Client: The target is a DUF433 domain-containing protein: MAEDLLALVVADPTVGHGQACIRGTRVPVSVVLDCLADGMSDGEIIAEYPSLTVSGIRAAAAYGARLAREDLVPLRTAP

The starting nanobody, numbered sequentially along its chain, is: EVQLLESGGGEVQPGGSLRLSCAASGFTLSDYQMHWYRQAPGKQREWVSTIGDDGYILYAESVKGRFTISRDNAKNTLYLQMSSLRAEDTAVYYCARRGWSDEGIAVWGQGTLVTVKP

This is the structural model for those sequences.
């Protein structure tokens, strides 16, 4: 389940020298996580970043949880 | 070639209802996350509702419980059913298709005007 979501997290070489981003959006995972920390709902986040999907928001959270456990998360390069 | 054409706008009394339509051409509407936005005179464009390609639905808090987004895949058409309309709902309404990369919206419609009379 969580590993299927992690496929939506990619390294985008055009964003911060390859920051983790949500596939298809160029939105950094960090931006999505900041939105969640601010208490924004999925709708509020998508209003600000309309290329995000609900799955993309969940993927950012899944990525953060893996990093918090200090797991390596291999990323594919964004297309 | 890819186009969105809104219709169904008009004048309505407070408390009334309208259904907006957005006919899509040049792409299959159900393959994309779709949005409704609105823009009142002198204000910034405001997000209203989203329907995902897998069917999830989200609403702005200001319209929750009053508006319903839907689509008819056979007609390749997106809808916004509006009820309990208020003066603050007066705006030009746009449908929009999710964009790729750093464009949040790839395609905008021309808009349809909804006026809620005092």
């Amino acid at each position: 389940m969580a590993e299927d979501l992690l496929a939506l997290v990619v390294a985008d070489p055009t964003v911060g020298h390859g920051q983790a981003c949500i596939r298809g959006t160029r939105v950094p995972v960090s931006v999505v996580l900041d939105c969640l920390a601010d208490g924004m709902s999925d709708g509020e986040i998508i209003a600000e970043y309309p290329s995000l999907t609900v799955s993309g928001i969940r993927a950012a959270a899944a990525y953060g949880a893996r990093l918090a456990r200090e797991d390596l998360v291999p990323l594919r390069t964004a297309p | 070639e890819v186009q969105l054409l809104e219709s169904g706008g008009g004048e309505v009394q407070p408390g009334g209802s309208l259904r907006l339509s957005c006919a899509a051409s040049g792409f299959t509407l159900s393959d994309y996350q779709m949005h409704w936005y609105r823009q009142a005179p002198g204000k910034q464009r405001e997000w209203v509702s989203t329907i995902g390609d897998d069917g999830y639905i989200l609403y702005a808090e200001s319209v929750k419980g009053r508006f319903t987004i839907s689509r008819d895949n056979a007609k390749n058409t997106l809808y916004l059913q509006m009820s309990s309309l208020r003066a603050e709902d007066t705006a030009v309404y746009y449908c929009a298709r999710r964009g790729w990369s750093d464009e949040g919206i790839a395609v905008w419609g021309q808009g349809t005007l909804v006026t809620v009379k005092p």

Consultant: Every structure, and every gain, loss or unchanged result, is a computational estimate rather than a measurement.

Client: Would W100Y be expected to change how the nanobody binds?

Consultant: Yes, predicted binding is stronger, making this mutant the current lead. Both rings, in the binder's CDR3 loop, rest against target Gly24, so the contacts don't explain the gain.

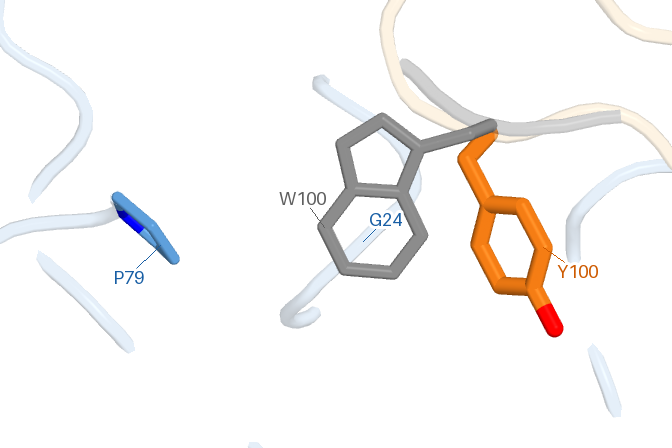
W100Y near target Gly24 and Pro79, with the old side chain gray, the new one orange and target residues blue. Only one of the repeated predictions is pictured each time, with dashes for its possible hydrogen bonds; the description keeps to bonds found in a majority of the models.

Client: How do Y56R and Y100F together affect the favourability of binding?

Consultant: It falls sharply in the prediction, and no reliable pose emerges. In the lead, CDR2's Tyr56 lies against target Thr53 and Val54 and hydrogen-bonds to the Val54 backbone. Flexible, charged arginine may replace that ring poorly, though this pair alone can't assign blame.

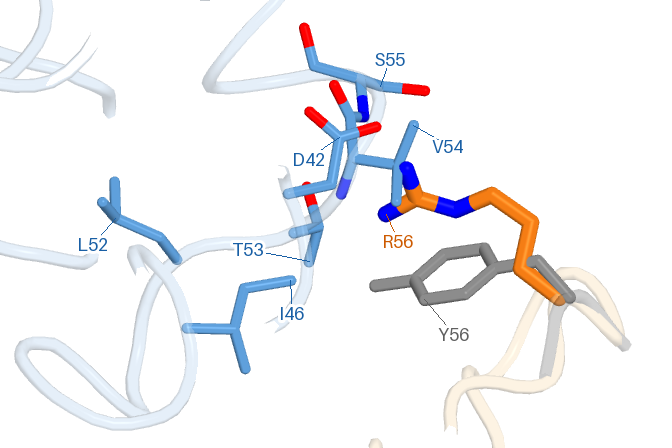
Y56R overlaid on the earlier pose, near target Thr53, Val54 and Ser55.

Client: What is the impact of R98N with G104P?

Consultant: Computed binding strength decreases. In CDR3, Arg98 touches target Ser51 and Thr53 and hydrogen-bonds to the Ser51 backbone; Asn98 bonds to target Pro50's backbone instead. Binder Pro104 gains packing against Pro50, and binder Ser101 against target Gly24. However, the binder's His35 and Ser101 lose their hydrogen bonds, and its Tyr100 leaves Gly24.

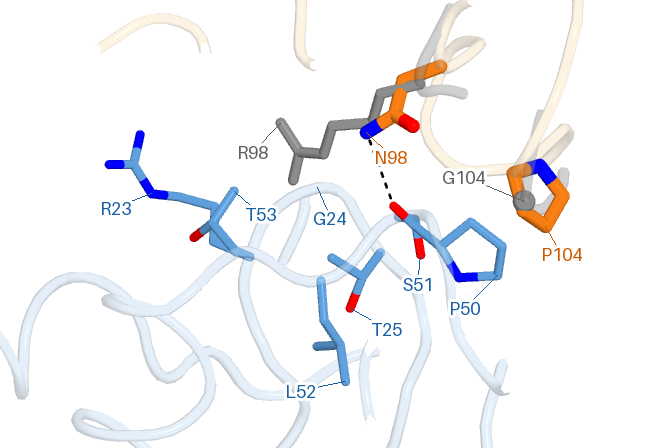
R98N and G104P near target Gly24, Pro50, Ser51 and Thr53.

Client: Would G104F bind any differently from the current lead?

Consultant: Yes, it is predicted to bind far more weakly, without a dependable pose. Binder Gly104 only grazes target Pro50 and Ser51, and there may be no room for a phenyl ring.

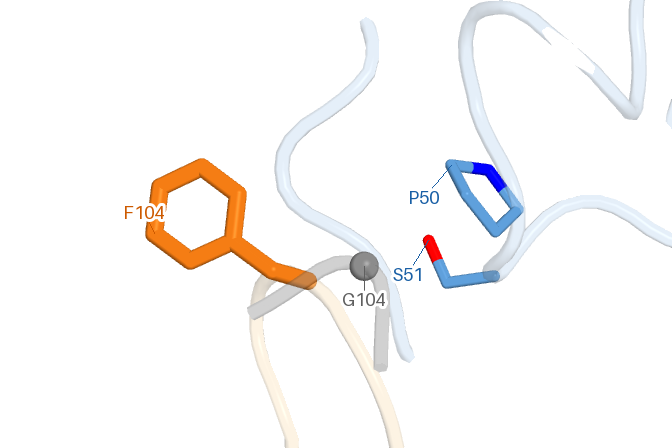
G104F beside target Pro50 and Ser51.

Client: How does binding favourability respond to H35F?

Consultant: It goes down in the model. CDR1's His35 touches target Pro50 and hydrogen-bonds to its backbone. Phenylalanine contacts target Ile46 and Pro50 but cannot supply that bond, and binder Tyr100 loses its packing. The extra nonpolar contact apparently doesn't compensate.

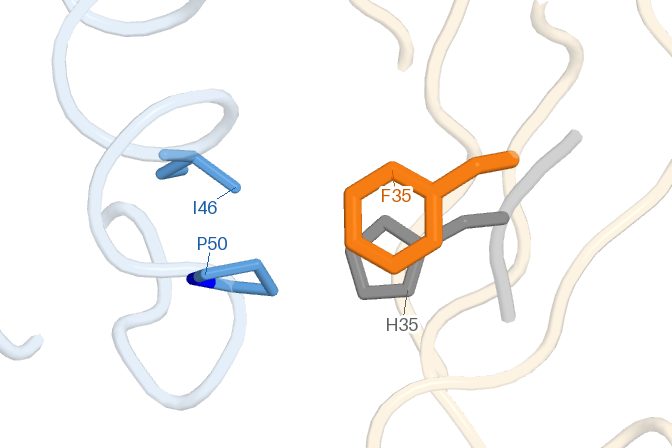
H35F beside target Ile46 and Pro50.

Client: What does Y100F alone do to binding strength?

Consultant: Predicted strength is about the same, so the lead keeps Tyr100. Either ring meets target Gly24, suggesting the hydroxyl is dispensable. This also points to Y56R as the damaging half of the earlier pair.

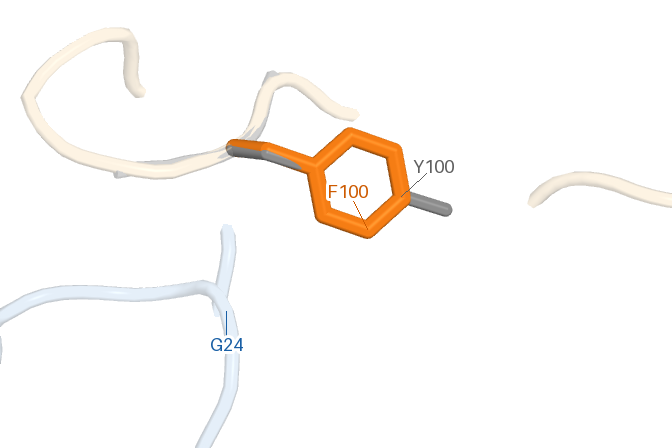
Y100F beside target Gly24.

Client: Would D54E with G104P make any difference?

Consultant: Yes, modelled binding is stronger, and both substitutions enter the current lead. CDR2's Asp54 has no consistent target contact, whereas the longer glutamate hydrogen-bonds to target Ser55. Binder Pro104 settles against target Pro50 and may stiffen CDR3. Neither change is isolated, so either or both could be responsible.

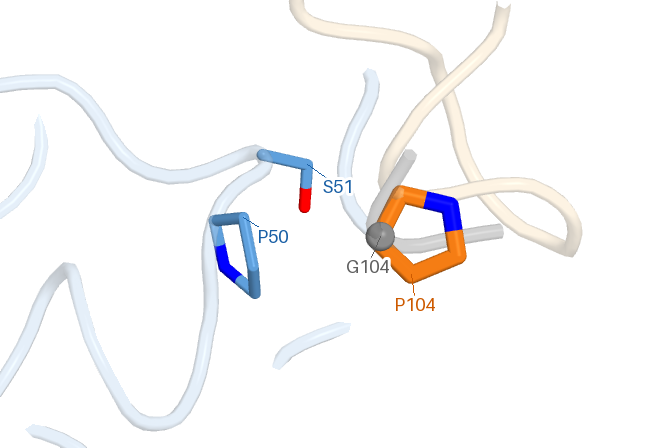
G104P beside target Pro50 and Ser51.

Client: How is favourability affected by P104I?

Consultant: The estimate drops steeply, and the binder's placement becomes uncertain. Proline's compact ring fits against target Pro50. Branched isoleucine, like phenylalanine, may crowd that spot or favor a different loop shape.

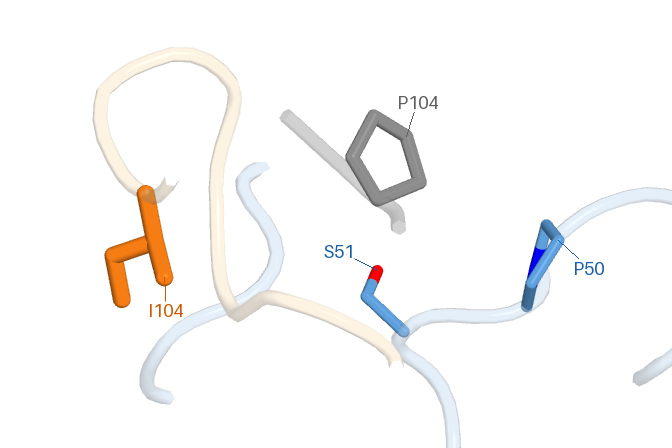
P104I overlaid on the earlier pose, near target Pro50 and Ser51.

Client: What impact does Y56N have?

Consultant: Predicted binding strength decreases greatly. Binder Asn56 still touches target Val54, but the backbone hydrogen bond and the contact with target Thr53 are gone. Tyrosine's reach and broad ring probably both matter.

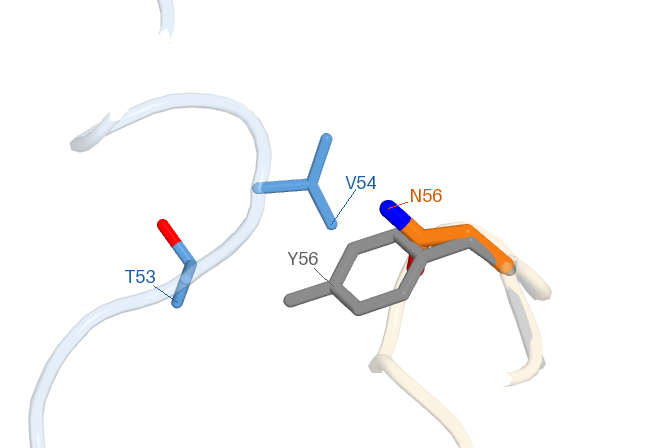
Y56N beside target Thr53 and Val54.

Client: Would Y100A alter binding?

Consultant: No, computed binding is essentially unchanged, and the lead retains Tyr100. Alanine only brushes target Gly24 and Ser51, so ring packing seems to add little. The earlier gain may reflect removing tryptophan's bulk.

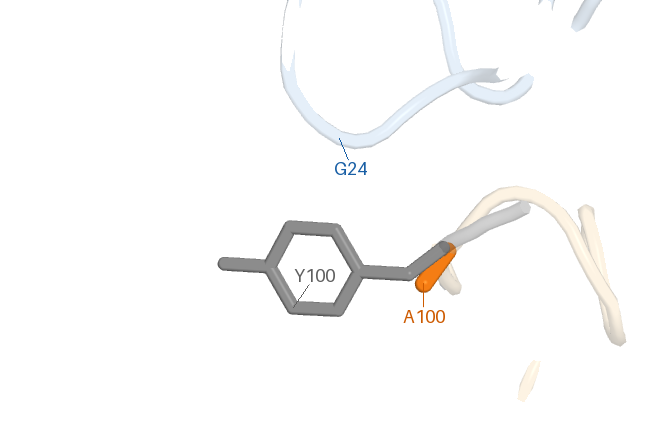
Y100A beside target Gly24.

Client: What happens to favourability with R98N alone?

Consultant: It is predicted to go down. Binder Asn98 again trades arginine's contacts with target Ser51 and Thr53 for a bond to target Pro50's backbone. Binder His35 loses its own bond there, perhaps through competition, and binder Tyr100 loses its packing. R98N could therefore explain the earlier decline alongside G104P.

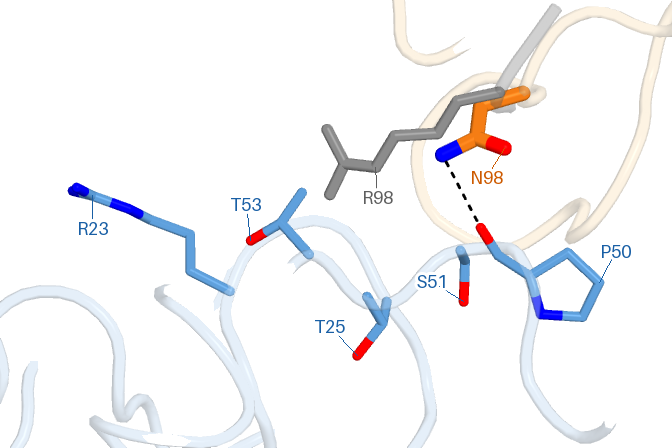
R98N near target Pro50, Ser51 and Thr53.

Client: What is the effect of S101N on binding strength?

Consultant: Modelled strength increases, and this mutant becomes the current lead. In CDR3, Asn101 keeps serine's backbone-to-backbone hydrogen bond with target Gly24 and its contact with target Arg26. It adds packing against Gly24 and a hydrogen bond to target Thr25's backbone, plausibly because the amide reaches farther than a hydroxyl.

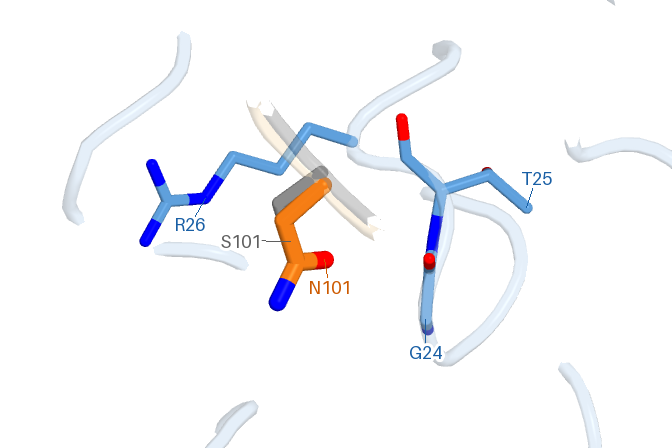
S101N beside target Gly24, Thr25 and Arg26.

Client: Would R98N with N101D bind differently from that lead?

Consultant: Yes, far more weakly, by prediction. The losses seen with R98N recur, while binder Asp101 gives up the packing against target Gly24 and the bond to target Thr25. Aspartate lacks asparagine's side-chain hydrogen-bond donor, which may deepen the decline.

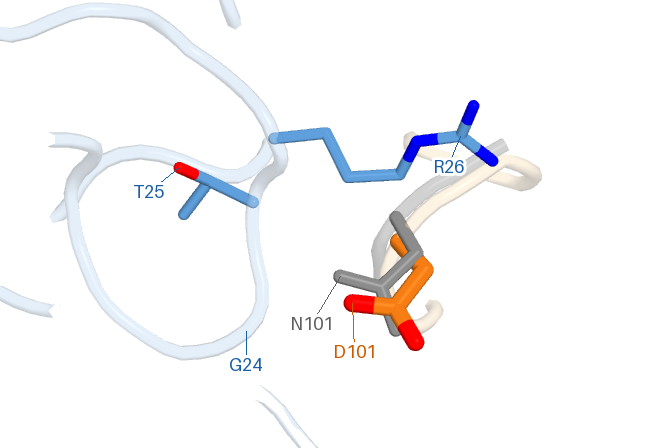
N101D beside target Gly24, Thr25 and Arg26.

Client: How do Y56I and R98N together affect favourability?

Consultant: Computed favourability falls a long way, with no trustworthy pose to inspect. Binder Tyr56 and Arg98 both contact target Thr53 and bond to nearby backbone, so replacing both probably removes two anchors from one stretch.

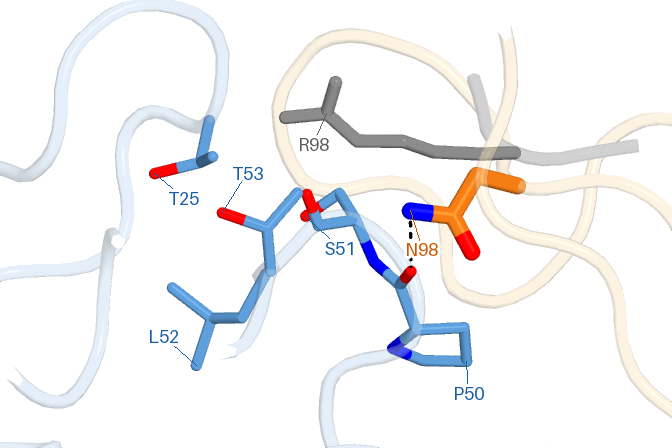
R98N near target Pro50, Ser51, Leu52 and Thr53.

Client: What is the impact of L58E with R98Y?

Consultant: Expected binding strength decreases sharply, and the pose is unresolved. CDR2's Leu58 sits against target Asp42 and Gly43, where glutamate could meet charge repulsion. Tyrosine may also fail to reproduce binder Arg98's contacts; the two effects can't be separated.

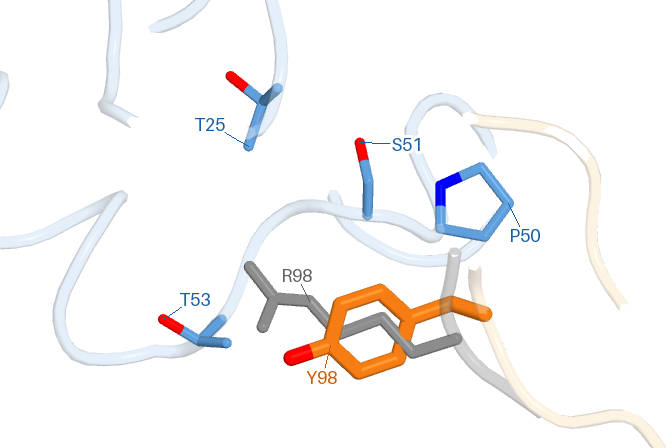
R98Y overlaid on the earlier pose, near target Pro50, Ser51 and Thr53.

Client: Would R98L change how tightly it binds?

Consultant: Yes, predicted binding is much weaker, with no convincing placement. Leucine's side chain cannot hydrogen-bond to target backbone as arginine and asparagine can, which may explain the larger penalty.

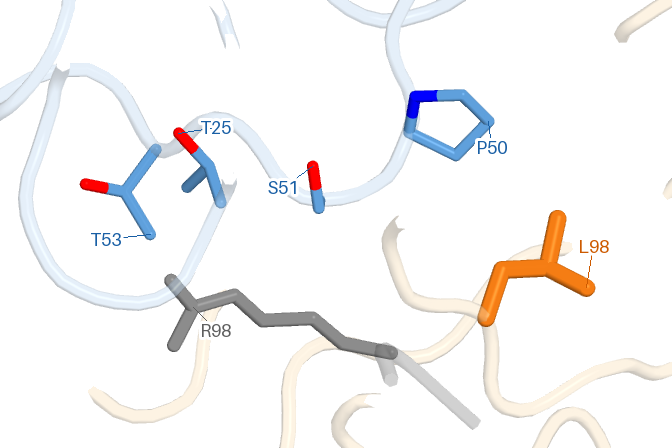
R98L near target Pro50, Ser51 and Thr53.

Client: How does N101H affect favourability?

Consultant: It declines in the model, so the lead keeps Asn101. Histidine preserves the contacts with target Gly24 and Arg26 but misses the bond to target Thr25. Serine and aspartate lack it too, suggesting that this bond is asparagine's advantage.

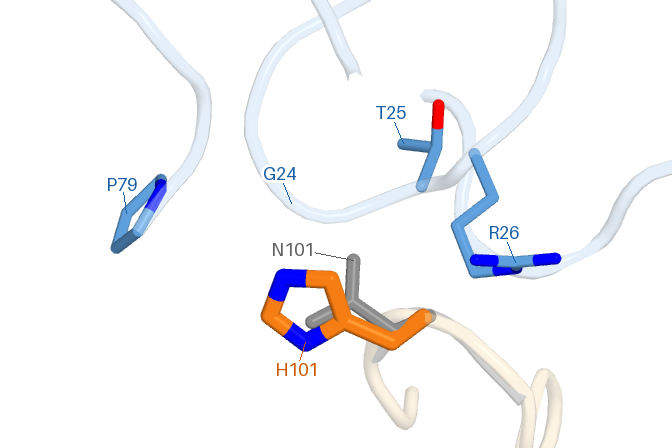
N101H near target Gly24, Thr25 and Arg26.

Client: Which design ranks best overall?

Consultant: The one carrying D54E, W100Y, S101N and G104P. It has a confidently modelled interface and is predicted to bind far better than the start: EVQLLESGGGEVQPGGSLRLSCAASGFTLSDYQMHWYRQAPGKQREWVSTIGDEGYILYAESVKGRFTISRDNAKNTLYLQMSSLRAEDTAVYYCARRGYNDEPIAVWGQGTLVTVKP

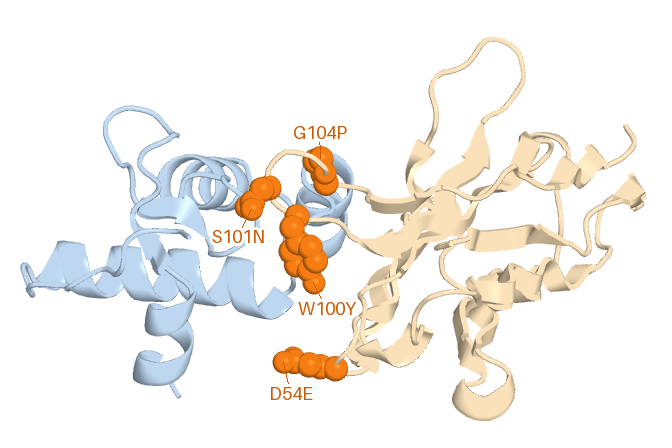
The final complex, with the target pale blue, the binder pale orange and side chains that differ from the start as orange spheres.

Client: What does this target want from a binder?

Consultant: The predictions favor side chains that hydrogen-bond to its exposed backbone while packing alongside it. Binder His35, Tyr56, Arg98 and Asn101 reach the backbone of target Pro50, Val54, Ser51 and Thr25, respectively. Compact Pro104 and Glu54 are favored as a pair in the binder, although Glu54's bond is not among the final modelled contacts. Position 100 accepts tyrosine, phenylalanine or alanine.

The binder's Gln33 adds bonds to target backbone, its Trp47, Leu58 and Ile105 add packing, and its Asp102 forms a salt bridge with target Arg26. None is varied alone, so their importance is less certain.

The predictions argue against tryptophan at 100, bulky hydrophobic residues at 104, giving up tyrosine at 56, and substitutions at 35, 98 or 101 that sacrifice their bonds to the target's backbone.